User: What is the target, and where does the binder sit?

Model: It is a TfoX N-terminal domain-containing protein from Cellulomonas. The binder, a nanobody, is modelled against a mostly helical surface and its neighbouring loops.

User: Here are the sequences.

Target: MSDRSTHAAAEERLDRVAAGFADVPGVTLPSAGPRHFGTATLRVQGRIAAFTPGEHLVVKLPSDRVAELVTAGTGRPFPSGRPPMREWVEIVSDDVDAWHAYVAEALAYVGG

Starting nanobody: DVQLVESGGGLVQAGGSLRLSCAASGFTFSTAFMYWGRQAPGKGREWVSFISDKGNLKAYASSVKGRFTISRDNAKNTLYLQMNNLKPEDTALYYCAKTNSPDSGSPFSWGQGTQVTVSS

Backbone model:
Amino acid sequence: MSDRSTHAAAEERLDRVAAGFADVPGVTLPSAGPRHFGTATLRVQGRIAAFTPGEHLVVKLPSDRVAELVTAGTGRPFPSGRPPMREWVEIVSDDVDAWHAYVAEALAYVGG
Amino acid sequence: DVQLVESGGGLVQAGGSLRLSCAASGFTFSTAFMYWGRQAPGKGREWVSFISDKGNLKAYASSVKGRFTISRDNAKNTLYLQMNNLKPEDTALYYCAKTNSPDSGSPFSWGQGTQVTVSS
Repeated sequence: MSDRSTHAAAEERLDRVAAGFADVPGVTLPSAGPRHFGTATLRVQGRIAAFTPGEHLVVKLPSDRVAELVTAGTGRPFPSGRPPMREWVEIVSDDVDAWHAYVAEALAYVGG
Repeated sequence: DVQLVESGGGLVQAGGSLRLSCAASGFTFSTAFMYWGRQAPGKGREWVSFISDKGNLKAYASSVKGRFTISRDNAKNTLYLQMNNLKPEDTALYYCAKTNSPDSGSPFSWGQGTQVTVSS
């Protein structure tokens, strides 16, 4: 099975999760907005909150929250190369409930 | 011990209203993101509404938008769901949830639920 099929599954999962936030003021769904280097993005107030550059969710969160997730092994530094960006974290889990929670948190952070 | 206790469910005629409450203890409520979910008989669990820790960001499933209002009272450690213009398809077990710490084996802690039954 190619990486394209797992990337497509991740994009579909983000689309499903993001649809639950469609009525949040200022939200632009991944299907409706501009792409970022070929990847659809979830945005609020024009700023990127979440996207799926590979098979995993990447979200924008406060730096101390990112550090907490990385320390716990729940998140990984993003990008994987050095240096990592302090407010971006790749989520290890592909659980749709987990994605819903992190997307909600990212929208609250970026949109607030 | 995280405890989430829902109340306010019951039997109501279509077009009616109910207000659900979720009493929370065992964690810092004012910093937690809170959710309402529901599960209808024979169906999977679906999320219904979300509210951020400060209450300044709210979201609703398309099926309930305009009819349901989520709110919270951080001084009382209580989450609410006002449900208006209820329909038979709203019949479900309604439960509140909060996200767990990263060290937990589960992404959410759930309450036991309160039954809402909407008759035609």

How should I read the results?

Model: Every structure and outcome comes from a model's predictions, with nothing measured. Numbering is sequential along each chain, without an antibody scheme. Each variant changes the best binder so far, the incumbent, and is compared with it.

User: What happens with aspartate 103 to proline, in CDR3?

Model: It is predicted to be harmless but brings no gain, so the starting design stays. Either residue only grazes target Ala72.

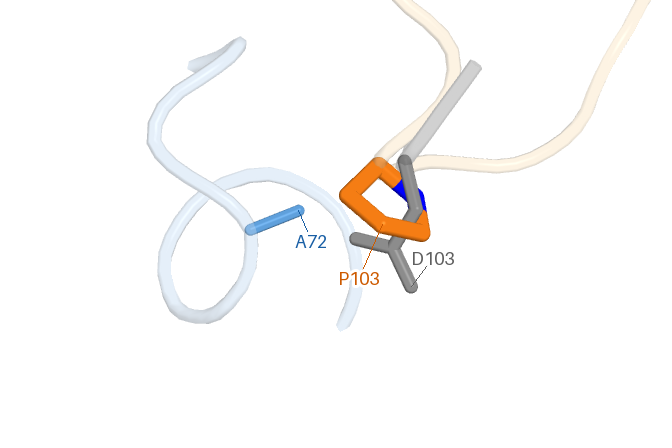
Aspartate 103 to proline beside target Ala72, with the old side chain gray, the new one orange and the target blue. Here and below, any dashes link polar atoms that lie close in one sampled model; the description keeps to bonds found in a majority of the models.

User: And leucine 57 to lysine, in CDR2?

Model: It scores far below the incumbent. Leucine rests against target Val24, Leu107 and Ala108, while the variant has no reliable placement. That hydrophobic patch probably accommodates a charge poorly.

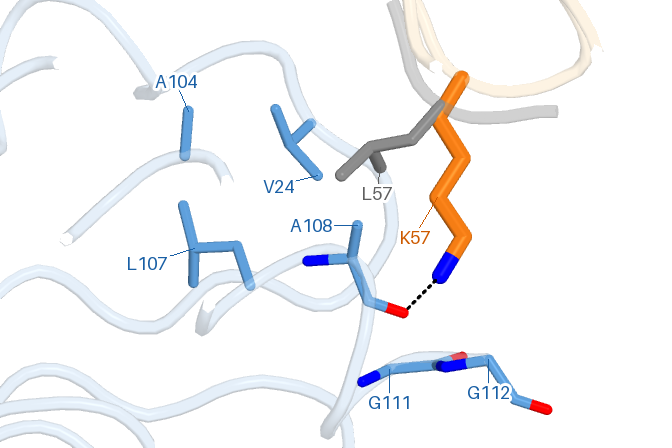
Leucine 57 to lysine, with target Val24, Leu107 and Ala108.

User: Asparagine 100 to threonine, in CDR3?

Model: That is a predicted loss. The asparagine has no stable target contact, so contacts do not explain why the variant's placement becomes uncertain.

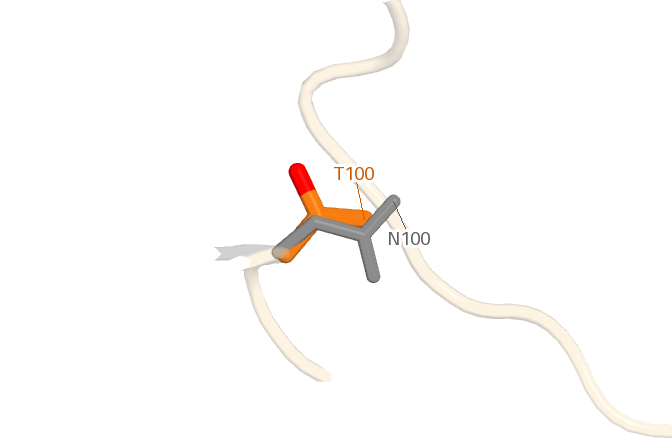
Asparagine 100 to threonine, with no target residue near enough to draw.

User: Phenylalanine 50 to tryptophan, in CDR2?

Model: The modelled interface deteriorates. Phenylalanine lies against target Phe21 and Ala104. Tryptophan yields no dependable complex, perhaps because its double ring needs too much room.

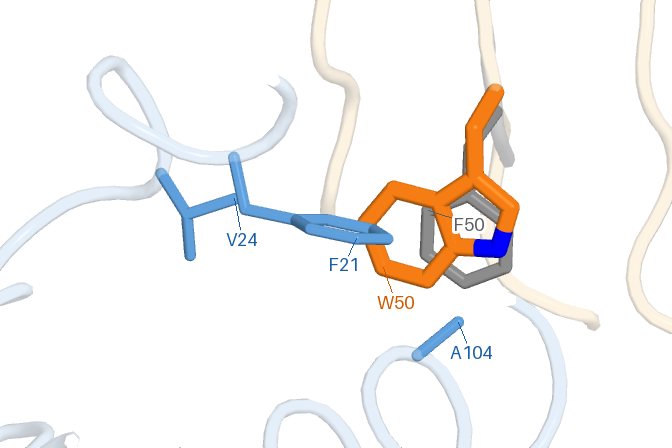
Phenylalanine 50 to tryptophan, near target Phe21, Val24 and Ala104.

User: What about threonine 99 to glutamate, in CDR3?

Model: It is predicted to diminish binding. Threonine contacts target Ala101, and the variant cannot be placed with confidence. Repulsion from nearby target Glu105 may contribute.

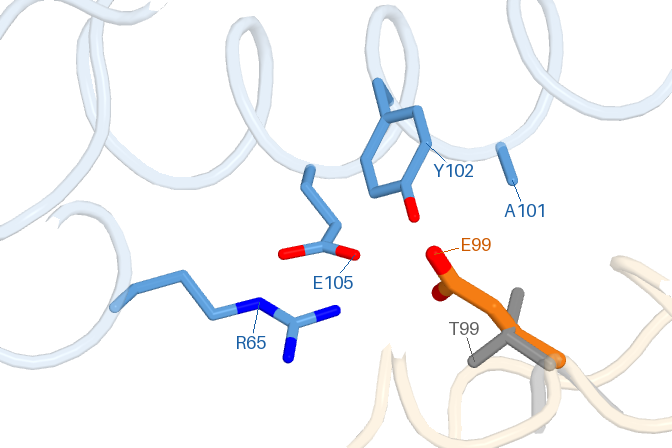
Threonine 99 to glutamate, with target Arg65, Ala101 and Glu105.

User: Leucine 57 to serine?

Model: The predicted loss is large, and the docking becomes uncertain. Small, polar serine presumably cannot replace leucine's nonpolar cover over target Val24, Leu107 and Ala108.

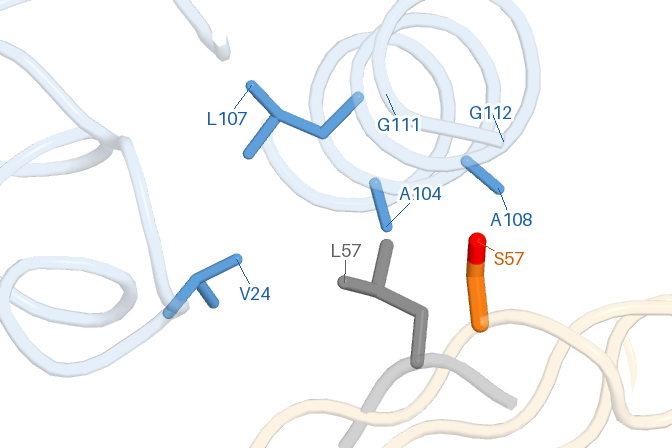
Leucine 57 to serine, facing target Val24, Leu107 and Ala108.

User: Alanine 59 to glycine, in CDR2?

Model: This variant scores below the incumbent and has no settled placement. Glycine removes the methyl group that meets target Phe21 and may also loosen the backbone.

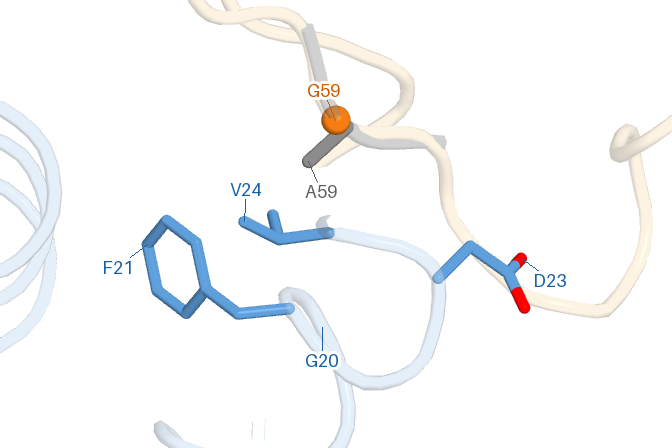
Alanine 59 to glycine, near target Gly20, Phe21 and Asp23.

User: Proline 107 to arginine, in CDR3?

Model: It is predicted to be harmful. Proline sits on target Ala98, whereas arginine leaves the complex poorly defined. Despite acidic target residues nearby, a compact, rigid ring seems to fit better than a long cation.

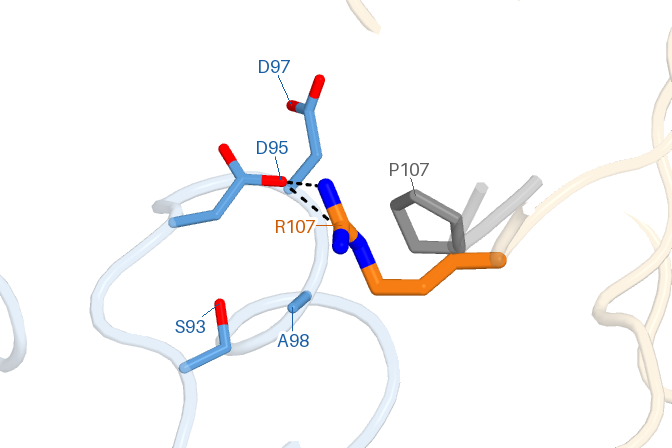
Proline 107 to arginine, with target Asp95, Asp97 and Ala98.

User: What if serine 52 to asparagine, in CDR2, joins threonine 99 to phenylalanine and proline 107 to alanine?

Model: Together they score far below the incumbent, with no trustworthy placement. Binder Ser52 has no lasting contact, while Thr99 and Pro107 touch target Ala101 and Ala98, respectively. Added bulk or lost rigidity could matter, but no single substitution can be blamed.

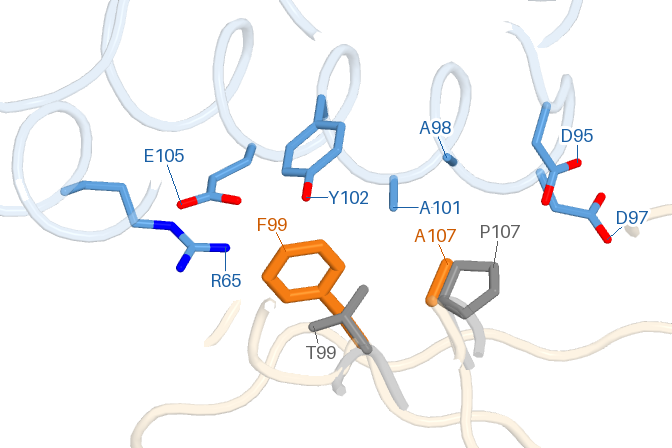
Threonine 99 to phenylalanine and proline 107 to alanine, overlaid on the earlier pose near target Ala98 and Ala101.

User: How about asparagine 100 to threonine, serine 101 to aspartate and aspartate 103 to proline, all in CDR3?

Model: The modelled interface improves, and all three enter the new incumbent. Binder Ser101 has no steady contact, but Asp101 forms a salt bridge with target Arg65, hydrogen-bonds to target Tyr102 and rests on target Leu69. Its backbone bonds to target Thr74, though its charge lies close to target Glu68.

Binder Thr100 brushes target Tyr102, and Pro103 skims more of the surface around target Ala72. Binder Tyr60, Thr99 and Pro102 lose contacts with target Asp23, Ala101 and Leu69, respectively. Since neither other substitution helps alone, Asp101 plausibly matters, but it may depend on them.

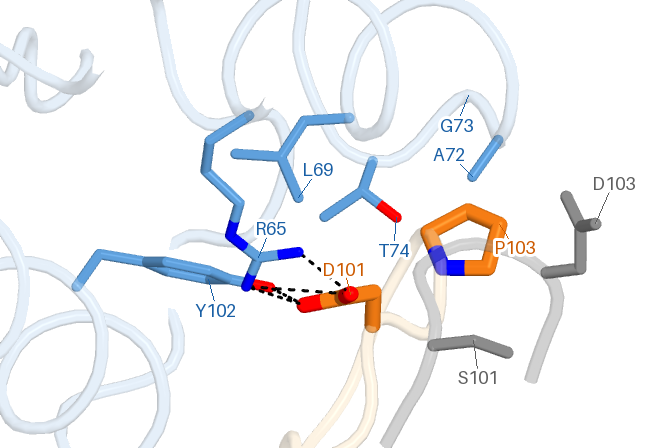
Serine 101 to aspartate and aspartate 103 to proline, with the old binder overlaid on the new pose near target Arg65, Thr74 and Tyr102.

User: Leucine 57 to valine?

Model: It is a predicted gain and is carried forward. Valine keeps target Val24 and Ala108 but gives up Leu107. Elsewhere, binder Tyr35 gains a hydrogen bond to target His100, and binder Lys65 a salt bridge to target Asp23. A shorter side chain that remains hydrophobic may let the nanobody settle better.

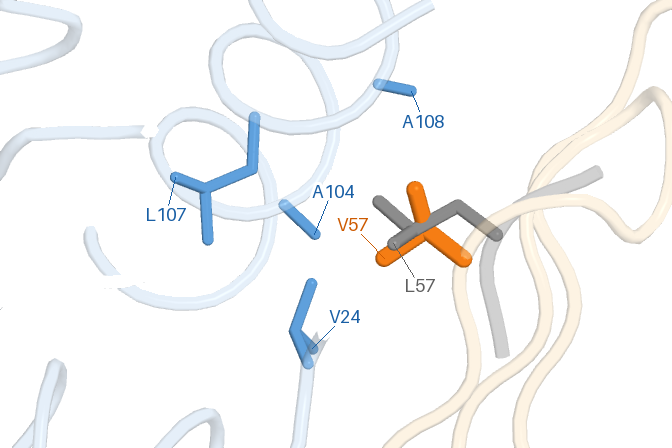
Leucine 57 to valine, with target Val24, Leu107 and Ala108.

User: Phenylalanine 50 to methionine?

Model: This scores above the incumbent and replaces it. Methionine meets the same target Phe21 and Ala104, and its flexibility may give an easier fit than either aromatic residue. Binder Tyr35 gains a hydrogen bond to the backbone of target His100, and binder Pro102's backbone bonds to target Thr74, although binder Asp101 nears like-charged target Glu105.

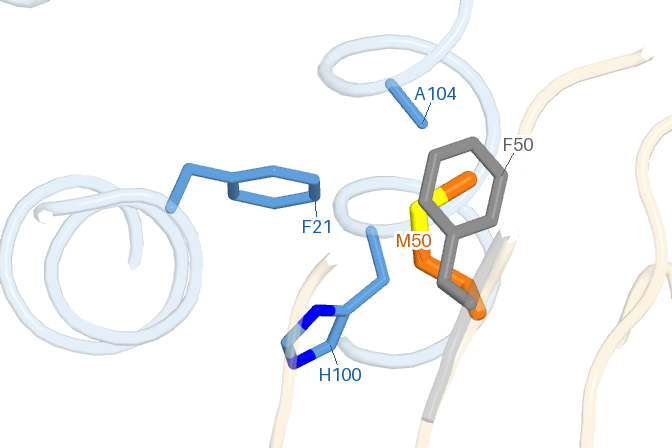
Phenylalanine 50 to methionine, among target Phe21, His100 and Ala104.

User: Glycine 105 to aspartate, in CDR3?

Model: The modelled interface deteriorates sharply. Glycine lightly touches target Ser93, Asp95 and Ala98, and the variant has no convincing placement. Aspartate may repel target Asp95 or strain the loop.

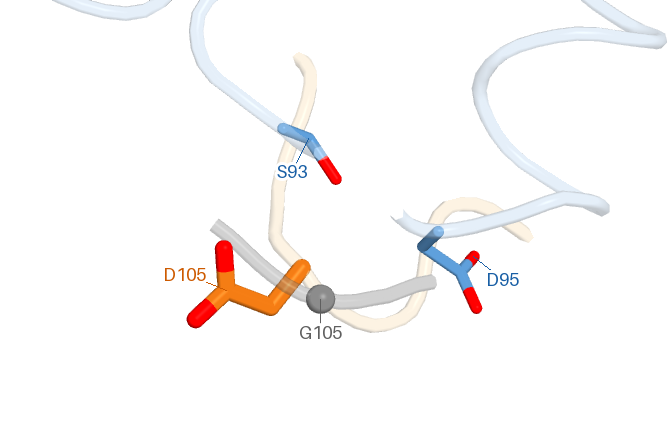
Glycine 105 to aspartate, beside target Ser93 and Asp95.

User: Proline 103 to isoleucine?

Model: It is predicted to boost binding and is kept. Both residues skim target Ala72, Gly73, Thr74 and Val92, with isoleucine also reaching Ser93. Binder Asn56 now rests on target Ala108 and bonds to its backbone, and binder Val57 reaches target Leu107. The two hydrogen bonds gained with methionine disappear. The benefit may come from small adjustments across the interface.

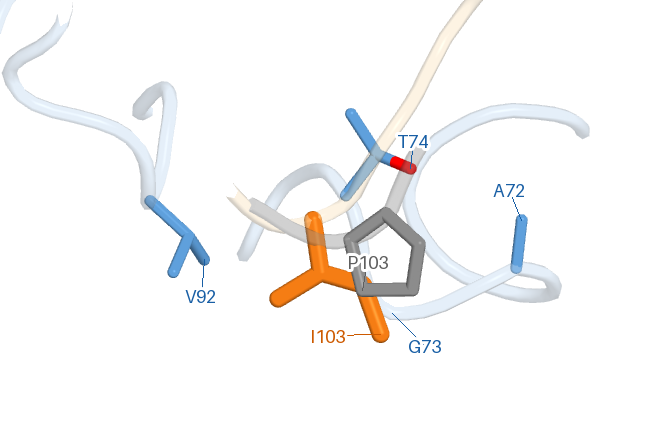
Proline 103 to isoleucine, with target Ala72, Gly73, Thr74 and Val92.

User: What about asparagine 56 to arginine, in CDR2, with valine 57 to leucine and isoleucine 103 to serine?

Model: That combination brings a large predicted loss. Arginine bonds to the backbone of target Gly112 instead of Ala108, leucine lacks valine's contact with target Phe21, and serine grazes only target Ala72. Despite some new packing elsewhere, binder Asp101 loses target Arg65, Leu69 and Thr74. That may be the main cost, though the substitutions' effects cannot be separated.

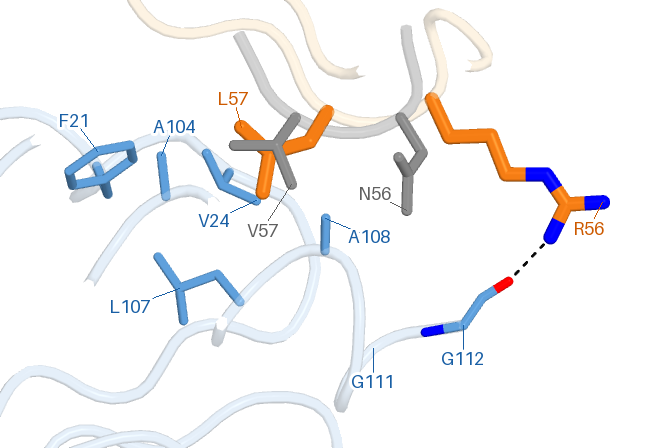
Valine 57 to leucine and asparagine 56 to arginine, near target Phe21, Val24, Ala108 and Gly112.

User: Phenylalanine 108 to asparagine, in CDR3?

Model: It is predicted to be very harmful. The ring lies against target Asp97, whereas asparagine holds no steady contact. The nanobody shifts, gaining hydrogen bonds to target Ala19 and Gly20 but losing those from binder Tyr35 to target His100 and binder Asn56 to target Ala108. The ring probably helps maintain the orientation.

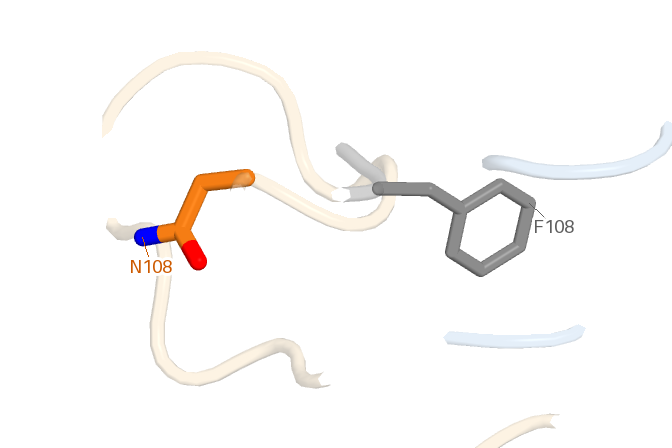
Phenylalanine 108 to asparagine, with the old binder overlaid on the new pose and no target residue near enough to draw.

User: Valine 57 to tryptophan?

Model: It scores far below the incumbent. Valine fits against target Phe21, Val24, Leu107 and Ala108. Tryptophan gives no reliable complex, probably because it is too bulky for this patch.

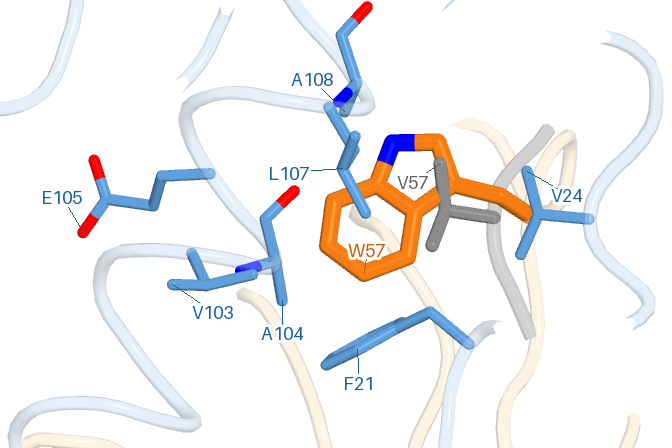
Valine 57 to tryptophan, overlaid on the earlier pose near target Phe21, Val24, Leu107 and Ala108.

User: Serine 104 to arginine, in CDR3?

Model: It scores about level with the incumbent, which stays. Either residue merely brushes target Ser93, suggesting a tolerant edge position.

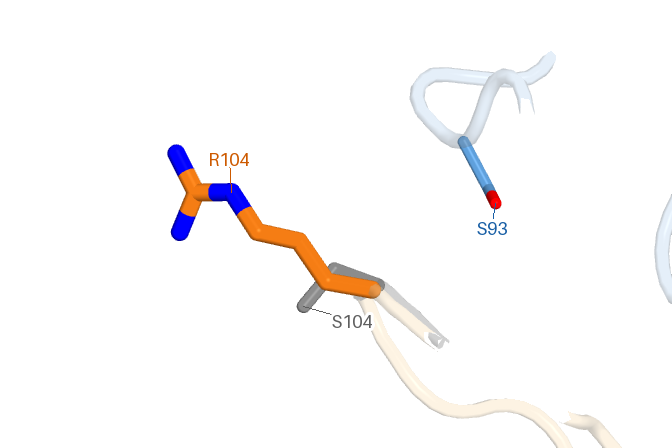
Serine 104 to arginine, beside target Ser93.

User: Which design is best overall?

Model: The one carrying Met50, Val57, Thr100, Asp101 and Ile103. It scores far above the start, and its interface is confidently predicted.

Final nanobody: DVQLVESGGGLVQAGGSLRLSCAASGFTFSTAFMYWGRQAPGKGREWVSMISDKGNVKAYASSVKGRFTISRDNAKNTLYLQMNNLKPEDTALYYCAKTTDPISGSPFSWGQGTQVTVSS

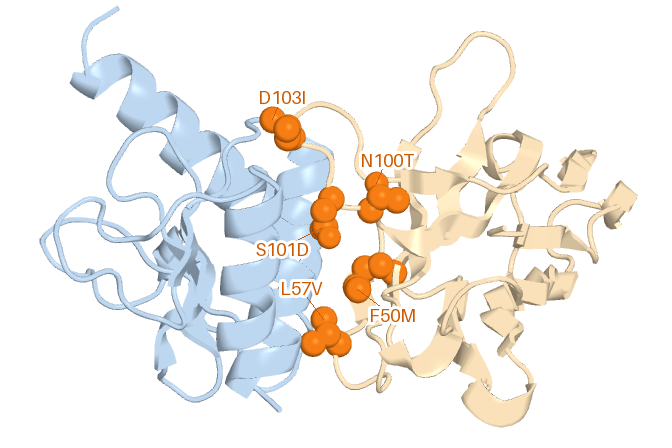
The whole final complex, with the target pale blue, the binder pale orange and side chains that differ from the start as orange spheres.

User: What does this target want from a binder?

Model: In CDR2, the predictions favor modest hydrophobic side chains: methionine at 50 against target Phe21 and Ala104, valine at 57 against the patch around target Val24, and alanine at 59 on target Phe21. Around them, binder Phe33 and Asn56 meet target Ala108, binder Tyr35 and Trp47 meet target His100, and binder Lys65 pairs with target Asp23.

In CDR3, they favor aspartate at 101 facing target Arg65 and Tyr102, in the company of binder Thr100 and Ile103, while keeping binder Gly105, Pro107 and Phe108.

They disfavor tryptophan at binder positions 50 and 57, lysine or serine at 57, glycine at 59, acidic residues at 99 and 105, arginine at 107 and asparagine at 108.